# Antibody contacts with a WGR domain-containing protein

The target was a WGR domain-containing protein from a Dadabacteria bacterium, and the sequence used may represent a single domain. Its binding site spanned the N-terminus, several β-strands and neighbouring loops and helical residues. The binder was an antibody Fv, numbered here sequentially along each chain.

Target sequence: MRTFEYGSNLIHVHAYKSVLDGWALDVVAVIESRGGGPTVARSVTPGDQRFASFDDAIAAGKRMALEFIERAAG

Starting design: VH: EVQLVESGGGLVQPGGSLRLSCAASGFTISDYYMHWVRQAPGKGLEWVAYIYAGESDTSYADSVKGRFTISADTSKNTAYLQMNSLRAEDTAVYYCARQDIRGPGRYYFDYWGQGTLVTVSS VL: DIQMTQSPSSLSASVGDRVTITCRASQSILKLLAWYQQKPGKAPKLLIYSASTLQSGVPSRFSGSRSGTDFTLTISSLQPEDFATYYCQQYLSERWTFGQGTKVEIK

This is the structural model for those sequences.
Amino acid sequence: MRTFEYGSNLIHVHAYKSVLDGWALDVVAVIESRGGGPTVARSVTPGDQRFASFDDAIAAGKRMALEFIERAAG
Amino acid sequence: EVQLVESGGGLVQPGGSLRLSCAASGFTISDYYMHWVRQAPGKGLEWVAYIYAGESDTSYADSVKGRFTISADTSKNTAYLQMNSLRAEDTAVYYCARQDIRGPGRYYFDYWGQGTLVTVSS
Amino acid sequence: DIQMTQSPSSLSASVGDRVTITCRASQSILKLLAWYQQKPGKAPKLLIYSASTLQSGVPSRFSGSRSGTDFTLTISSLQPEDFATYYCQQYLSERWTFGQGTKVEIK
Repeated sequence: MRTFEYGSNLIHVHAYKSVLDGWALDVVAVIESRGGGPTVARSVTPGDQRFASFDDAIAAGKRMALEFIERAAG
Repeated sequence: EVQLVESGGGLVQPGGSLRLSCAASGFTISDYYMHWVRQAPGKGLEWVAYIYAGESDTSYADSVKGRFTISADTSKNTAYLQMNSLRAEDTAVYYCARQDIRGPGRYYFDYWGQGTLVTVSS
Repeated sequence: DIQMTQSPSSLSASVGDRVTITCRASQSILKLLAWYQQKPGKAPKLLIYSASTLQSGVPSRFSGSRSGTDFTLTISSLQPEDFATYYCQQYLSERWTFGQGTKVEIK
């Protein structure tokens, strides 16, 4: 798993080893800190994609989270 | 039967080095994430490092980064923690723990070893 | 880092009592929380994962629940072998932070 910062958001990406060789995404979570209030958590539904490596899976999950954040912004 | 056996703990002076071993049986370590977690005397649990030997993936807690190195020898089914520049605050029981990766939602530690004590004292 | 705050720090109870231990996350961790039992001089043992799912071989008197960022471990009828320290652990973030522990003492 990996955690990234993007503005007021934390992005968490979980990947696991698929039984069909390769890596799959399990969790793509965006945690937004609203100043002085409770955190807001969102889960982005990952597709059925498989990836050749852990790093490829993590990069894909990060892109999905960033796209989600930018669409919500605008 | 899944078993994890830590060894290599002992008394060492500040600035010294020590290498811990985690011998695994009942599973192949290259199929799992192997973790080190430590517990200072009378204190709680602190995650230290992990390795996934299957893809040479490693990570470290900030408190040990640059001083500790996790590695694995898959032919011996054993994980290692090389601890350099030891400090008094590194005094703890060191556990190895297993994390399954072959399915979603398995990012917790399902099996732990008995631990090995590291004492850093002048 | 995600802080995990357990309460109480310790408690004493009689065999047969219902025991409740709480754990609060400093931010949302979804359901990505595990509970461990540690007996004196022994390694931690996994009890519960995904907030409420019992690990294989764990007695049914143990249960877990979640309300937002508040998580609860319950022992429905305390047994002598349940004397231990209990830890919660978040696994949303790669830092795997633990609560400070709750010591359960049997009268």

All structures, and all judgements of whether binding rose, fell or held steady, were computed rather than measured. Each trial was built on and compared with the best design so far, called the template.

## The strand face and its edges

In the first trial, heavy-chain Y33R/Y107K was predicted to bind far more poorly. Tyr107, in CDR-H3, had packed against target Met1, His14 and Asp26 and hydrogen-bonded to Asp26, while Tyr33, in CDR-H1, had only grazed target Trp23 and Phe54. The variant could not be placed reliably, so the effect of replacing either ring with a charged side chain remained unclear.

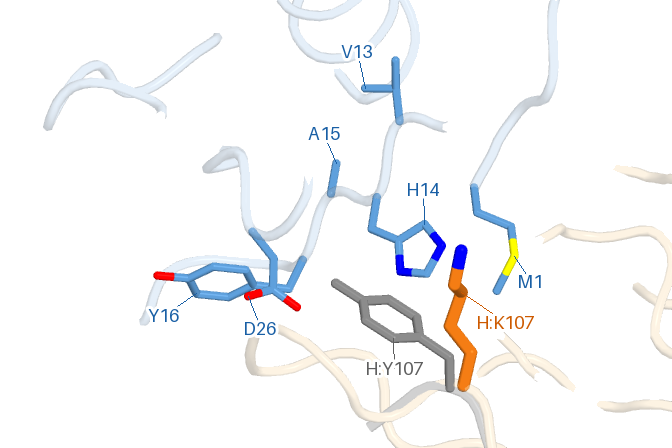
Heavy-chain Y107K, laid onto the earlier design's pose near target Met1, His14 and Asp26, with the old side chain gray, the new one orange and target residues blue. Only one of the repeated predictions is pictured each time, with dashes for its possible hydrogen bonds; the text goes by what most predictions agree on, which may be fewer bonds.

The variant combining heavy-chain R102W with light-chain E94I was expected to bind about as well as the template. In CDR-H3, Trp102 lay against target Lys17, which arginine had scarcely reached. In CDR-L3, Ile94 kept the glutamate's contact with target Met1 but lost its packing on Arg2 and its hydrogen bond to the Thr3 backbone. Gain and loss may have cancelled.

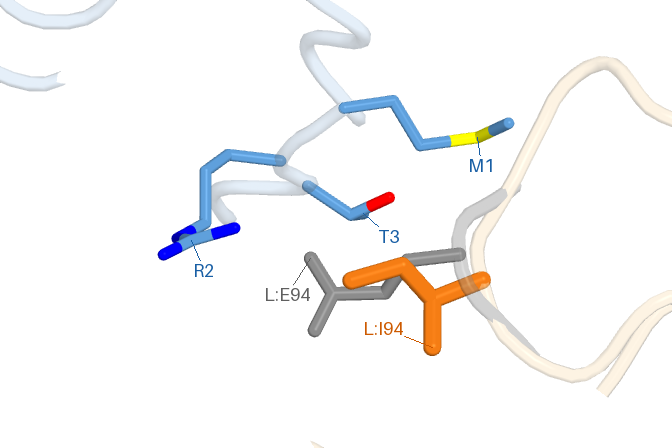
Light-chain E94I beside target Met1, Arg2 and Thr3.

Calculations indicated that light-chain S28I/S93I disfavored complex formation. Ser28, in CDR-L1, had made a backbone hydrogen bond to target Thr39, and Ser93, in CDR-L3, had brushed target Met1, Thr3 and His12. The branched isoleucines may have fitted poorly, but no dependable pose emerged to show this.

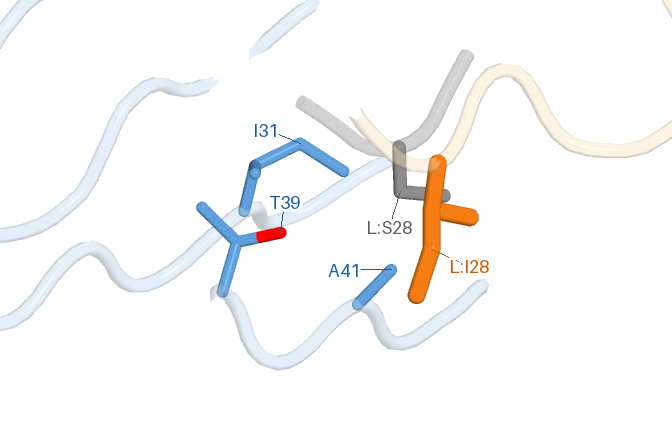
Light-chain S28I near target Ile31, Thr39 and Ala41.

## CDR-H2 and the surface around target Met1 and Phe54

Heavy-chain D57S had essentially no predicted effect on binding. In CDR-H2, the aspartate's salt bridge with target Arg2 became a serine hydrogen bond, and heavy-chain Glu55 gained contacts with target Ser53 and Phe54. A negative charge at position 57 therefore seemed dispensable.

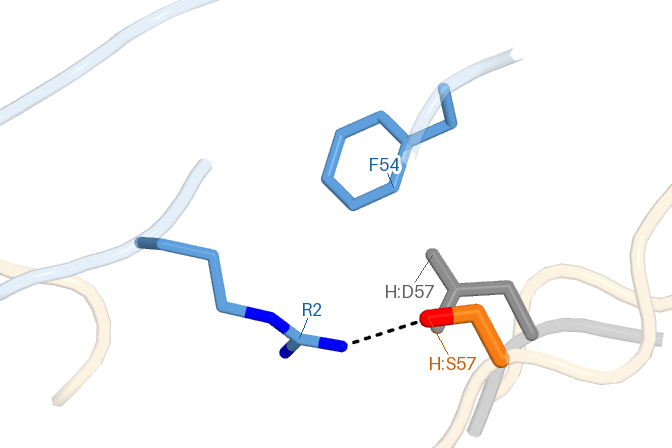
Heavy-chain D57S with target Arg2 and Phe54.

Heavy-chain Y107G with light-chain W96L gave a modelled interface better than the template's, and this variant took its place. Gly107 gave up the tyrosine's contacts with target His14 and Asp26 and only skimmed Met1, while Leu96, in CDR-L3, packed on Met1 as tryptophan had. Heavy-chain Glu55 and Asp57 now rested on target Phe54, and the backbone of light-chain Tyr91 hydrogen-bonded to target His14. Removing bulk perhaps let the antibody settle closer, though neither edit was tested alone.

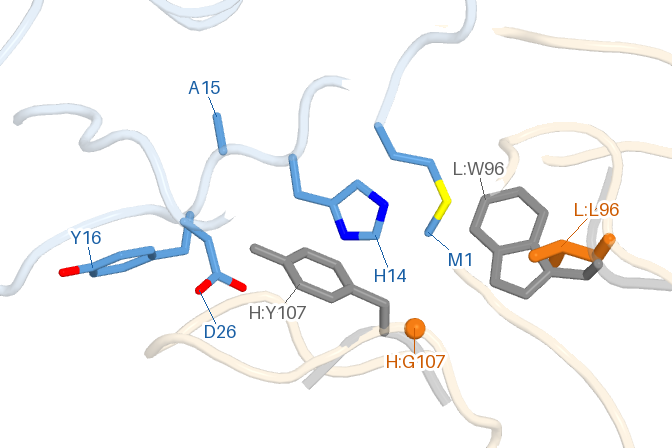
Heavy-chain Y107G and light-chain W96L with target Met1, His14, Tyr16 and Asp26.

Grafting heavy-chain D57S/R106F onto this template left its predicted grip about the same. Ser57 stayed against target Phe54 but lost the salt bridge to Arg2, which paired instead with light-chain Glu94, possibly in compensation. Phe106, like the CDR-H3 arginine it replaced, made only glancing contact with target Met1, His14 and Asp26. Neither edit was kept.

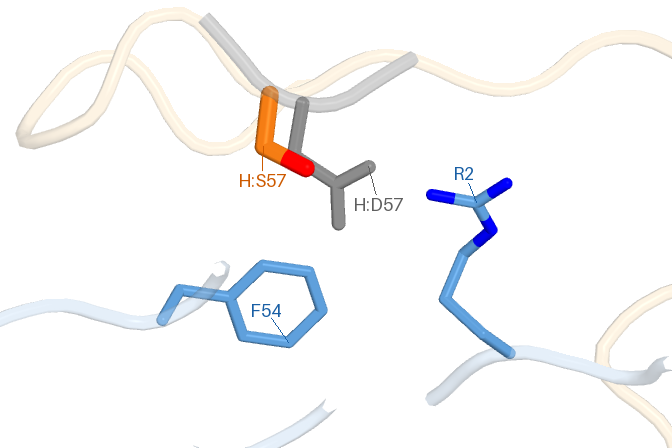
Heavy-chain D57S between target Arg2 and Phe54.

Heavy-chain Y52P/D57S improved predicted binding and was carried forward. Tyr52, in CDR-H2, had packed on target Trp23, whereas Pro52 met Phe54, an aromatic surface well suited to proline's compact ring. Ser57 also lay on Phe54 and exchanged the Arg2 salt bridge for a hydrogen bond to target Asp55.

CDR-H1 engaged as well: the heavy-chain Ser30 backbone hydrogen-bonded to target Lys17, Asp31 formed a salt bridge with that lysine, and Tyr33 bonded to the target Ala15 backbone. Because D57S had twice appeared in neutral variants, proline was the likelier contributor, although the two may have cooperated.

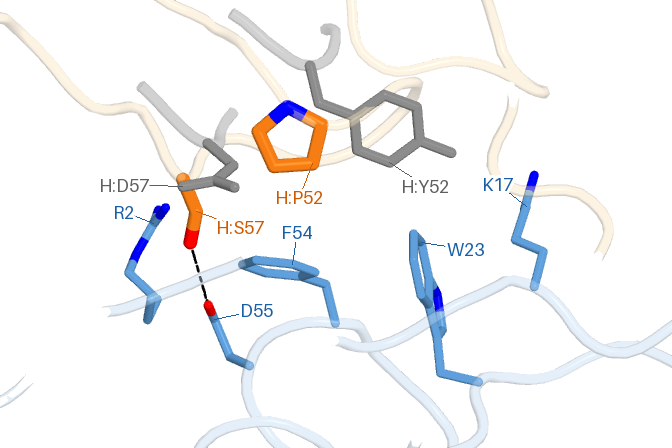
Heavy-chain Y52P/D57S among target Arg2, Trp23, Phe54 and Asp55.

The heavy-chain S59K variant was predicted to bind worse. Ser59, in CDR-H2, had hardly touched target Arg2, but lysine pressed against it, bringing two positive charges together. Heavy-chain Ser30 and Tyr33 lost their hydrogen bonds, and Tyr50 lost its packing on target Met1. Repulsion, added bulk or both could have displaced the loops.

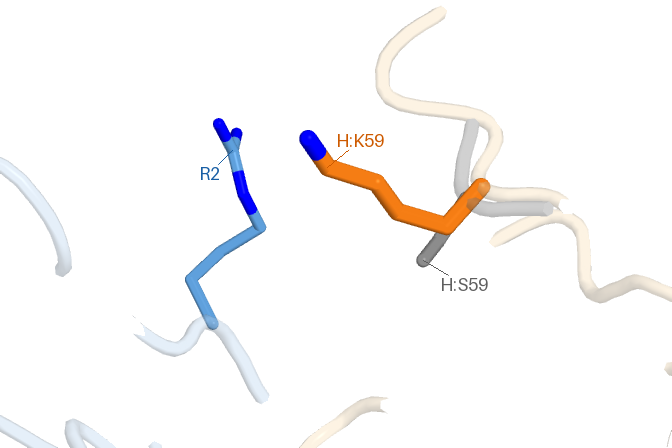
Heavy-chain S59K next to target Arg2.

## The heavy-chain loops and target Tyr16 and Lys17

According to the calculations, heavy-chain P52Y/P104R disfavored the complex. Arg104, in CDR-H3, preserved proline's packing on target Tyr16 and Asp26 and added a hydrogen bond to Tyr16. The restored Tyr52, however, returned from target Phe54 to Trp23. The Ser30 and Ser57 hydrogen bonds of the heavy chain disappeared, as did its Tyr50 contact with target Met1, suggesting that the earlier rearrangement had been partly undone.

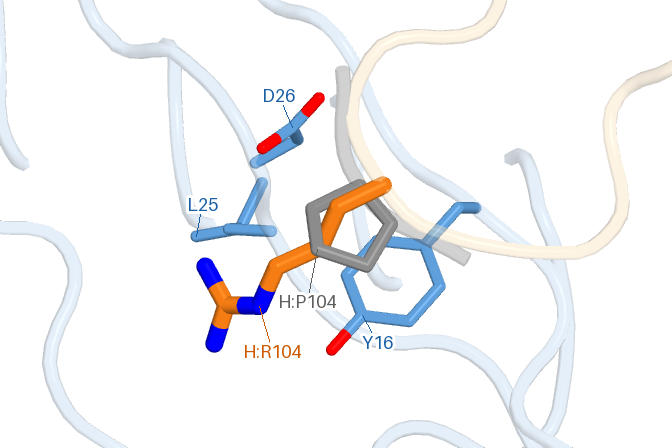
Heavy-chain P104R with target Tyr16, Leu25 and Asp26.

The computed effect of heavy-chain S59I/R102P was strongly unfavorable. Ile59 packed on target Arg2, where serine had made little contact, and the backbone of heavy-chain Thr58 lost a hydrogen bond to that arginine. Pro102 was as peripheral as Arg102 had been, yet target Lys17 lost both its salt bridge with heavy-chain Asp31 and its backbone pairing with Ile101. Proline may have distorted the adjacent backbone, and crowding at position 59 may have contributed.

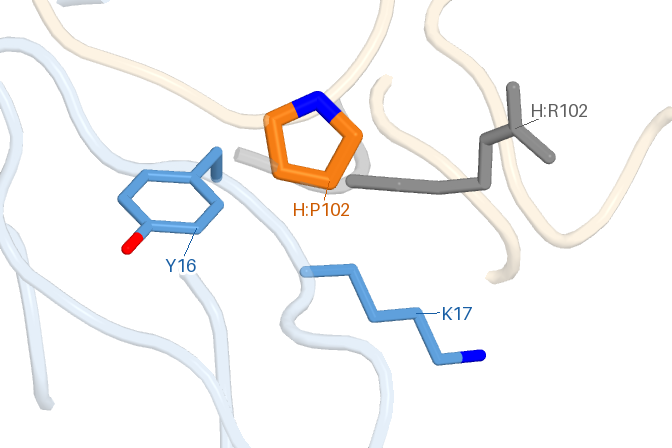
Heavy-chain R102P near target Tyr16 and Lys17, with the old binder laid onto the new pose.

## CDR-L3 and the target's N-terminus

Heavy-chain G107V with light-chain E94N produced a modelled interface far poorer than the template's. Asn94 still packed along target Met1 to Thr3 and hydrogen-bonded to Thr3, but it could not replace the glutamate's salt bridge with Arg2. Val107 pressed on target Met1, which glycine had only skimmed. Heavy-chain Ser30 and Tyr33 lost their hydrogen bonds, Tyr33 left target Trp23, and heavy-chain Glu55 approached the like-charged target Asp55. Either the lost charge or the added bulk could have been responsible.

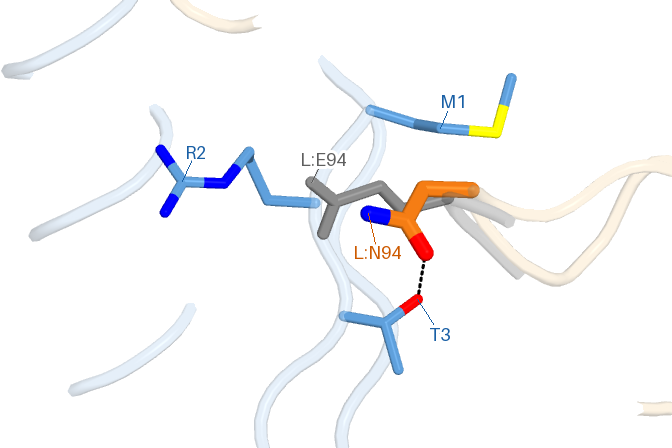
Light-chain E94N alongside target Met1, Arg2 and Thr3.

Adding heavy-chain P52Y and light-chain S93T greatly loosened the predicted grip. In the template, Pro52 lay on target Phe54 and Ser93 hydrogen-bonded to target Thr3. Threonine retains a hydroxyl but adds a methyl group, so both edits added bulk. The pose was too uncertain to reveal what became of either contact.

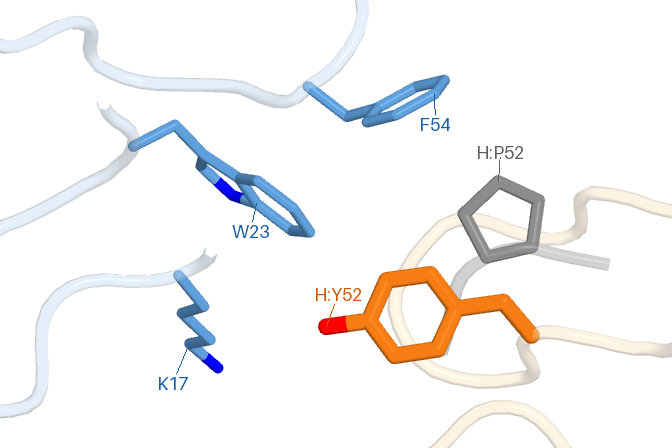
Heavy-chain P52Y with target Lys17, Trp23 and Phe54.

Light-chain S93G/E94N also led to much poorer predicted binding. Gly93 lost the serine's hydrogen bond to target Thr3, and Asn94 again kept the packing but not the salt bridge to Arg2. Two adjacent polar anchors were thus removed together, which plausibly weakened the hold on the N-terminus.

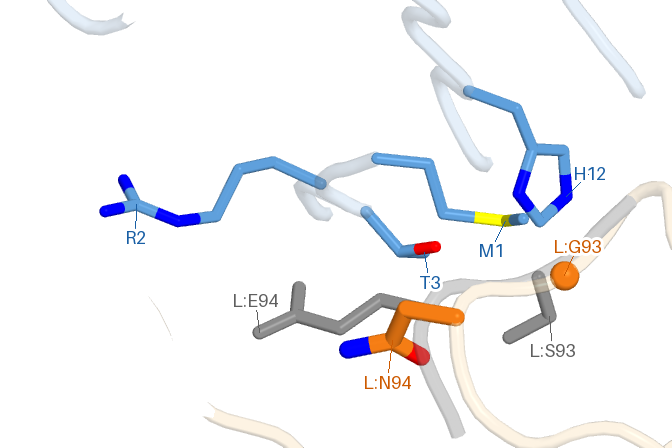
Light-chain S93G/E94N facing target Met1, Arg2, Thr3 and His12.

## CDR-H3 and its surroundings

The variant carrying heavy-chain I101V and light-chain S93V was expected to bind far worse. Ile101 had packed on target Lys17 and Trp23 and paired with the Lys17 backbone, whereas the shorter valine packed on Tyr16 instead. Val93, lacking a hydroxyl, traded the bond to target Thr3 for contact with His12, and light-chain Gln27 and Ser28 lost hold of target Thr39. Both chains thus shed anchors, and the loss could not be assigned to one edit.

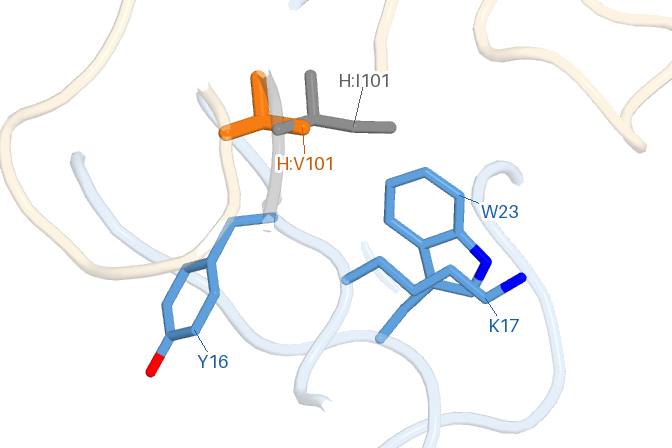
Heavy-chain I101V with target Tyr16, Lys17 and Trp23.

Calculations indicated that heavy-chain Y108G strongly favored complex formation, and it became the template. Neither tyrosine nor glycine at this CDR-H3 position touched the target consistently. Heavy-chain Tyr33 gained packing on target Met1, but Glu55 left target Trp23 and neared Asp55, and Thr58 lost its bond to target Arg2. These shifts did not explain so large a gain; a second consecutive glycine may have let the loop adopt a better shape.

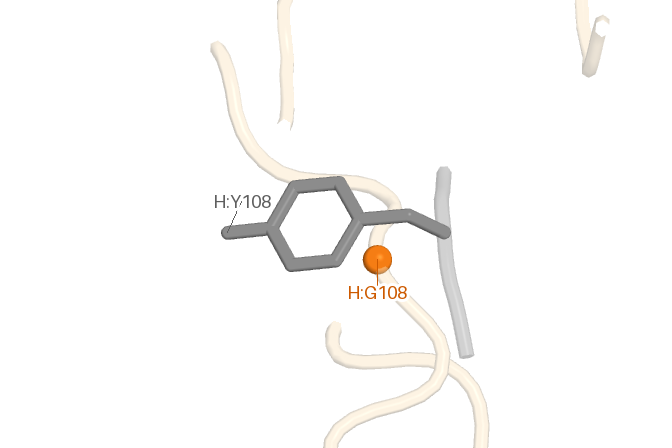
Heavy-chain Y108G, with no target residue close enough to be drawn.

## What the target asks of a binder

The best design carried heavy-chain Y52P/D57S/Y107G/Y108G and light-chain W96L. It was predicted to bind far better than the starting design, with a confidently modelled interface.

Final design: VH: EVQLVESGGGLVQPGGSLRLSCAASGFTISDYYMHWVRQAPGKGLEWVAYIPAGESSTSYADSVKGRFTISADTSKNTAYLQMNSLRAEDTAVYYCARQDIRGPGRGGFDYWGQGTLVTVSS VL: DIQMTQSPSSLSASVGDRVTITCRASQSILKLLAWYQQKPGKAPKLLIYSASTLQSGVPSRFSGSRSGTDFTLTISSLQPEDFATYYCQQYLSERLTFGQGTKVEIK

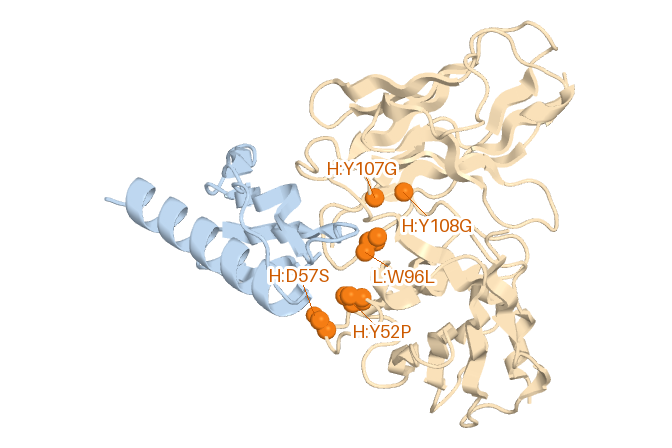
The final complex, with the target pale blue, the binder pale orange and side chains that differ from the start shown as orange spheres.

The predictions favored a binder that enclosed target Met1 with heavy-chain Tyr33 and Tyr50 and light-chain Leu96, and met target Arg2 and Thr3 with an acidic light-chain Glu94 beside a small, polar Ser93. Target Phe54 was best served by compact heavy-chain Pro52 and Ser57. Target Lys17 was held by the charge of heavy-chain Asp31 and the backbone of Ile101, whose hydrophobic side chain also reached Trp23. Along the strands, heavy-chain Pro104 packed on target Tyr16, light-chain Leu92 covered His12 and Ile31, and the backbones of heavy-chain Gly105 and light-chain Tyr91 and Leu92 bonded to Asp26 and His14.

Away from these anchors, the predictions favored less bulk, with glycine at heavy-chain 107 and 108. They argued against lysine at heavy-chain 59, beside target Arg2. More tentatively, since the edits came in pairs, they disfavored isoleucine at that position, a return to tyrosine at heavy-chain 52, valine at 101 or 107, proline at 102, asparagine at light-chain 94 and each replacement tried for light-chain Ser93.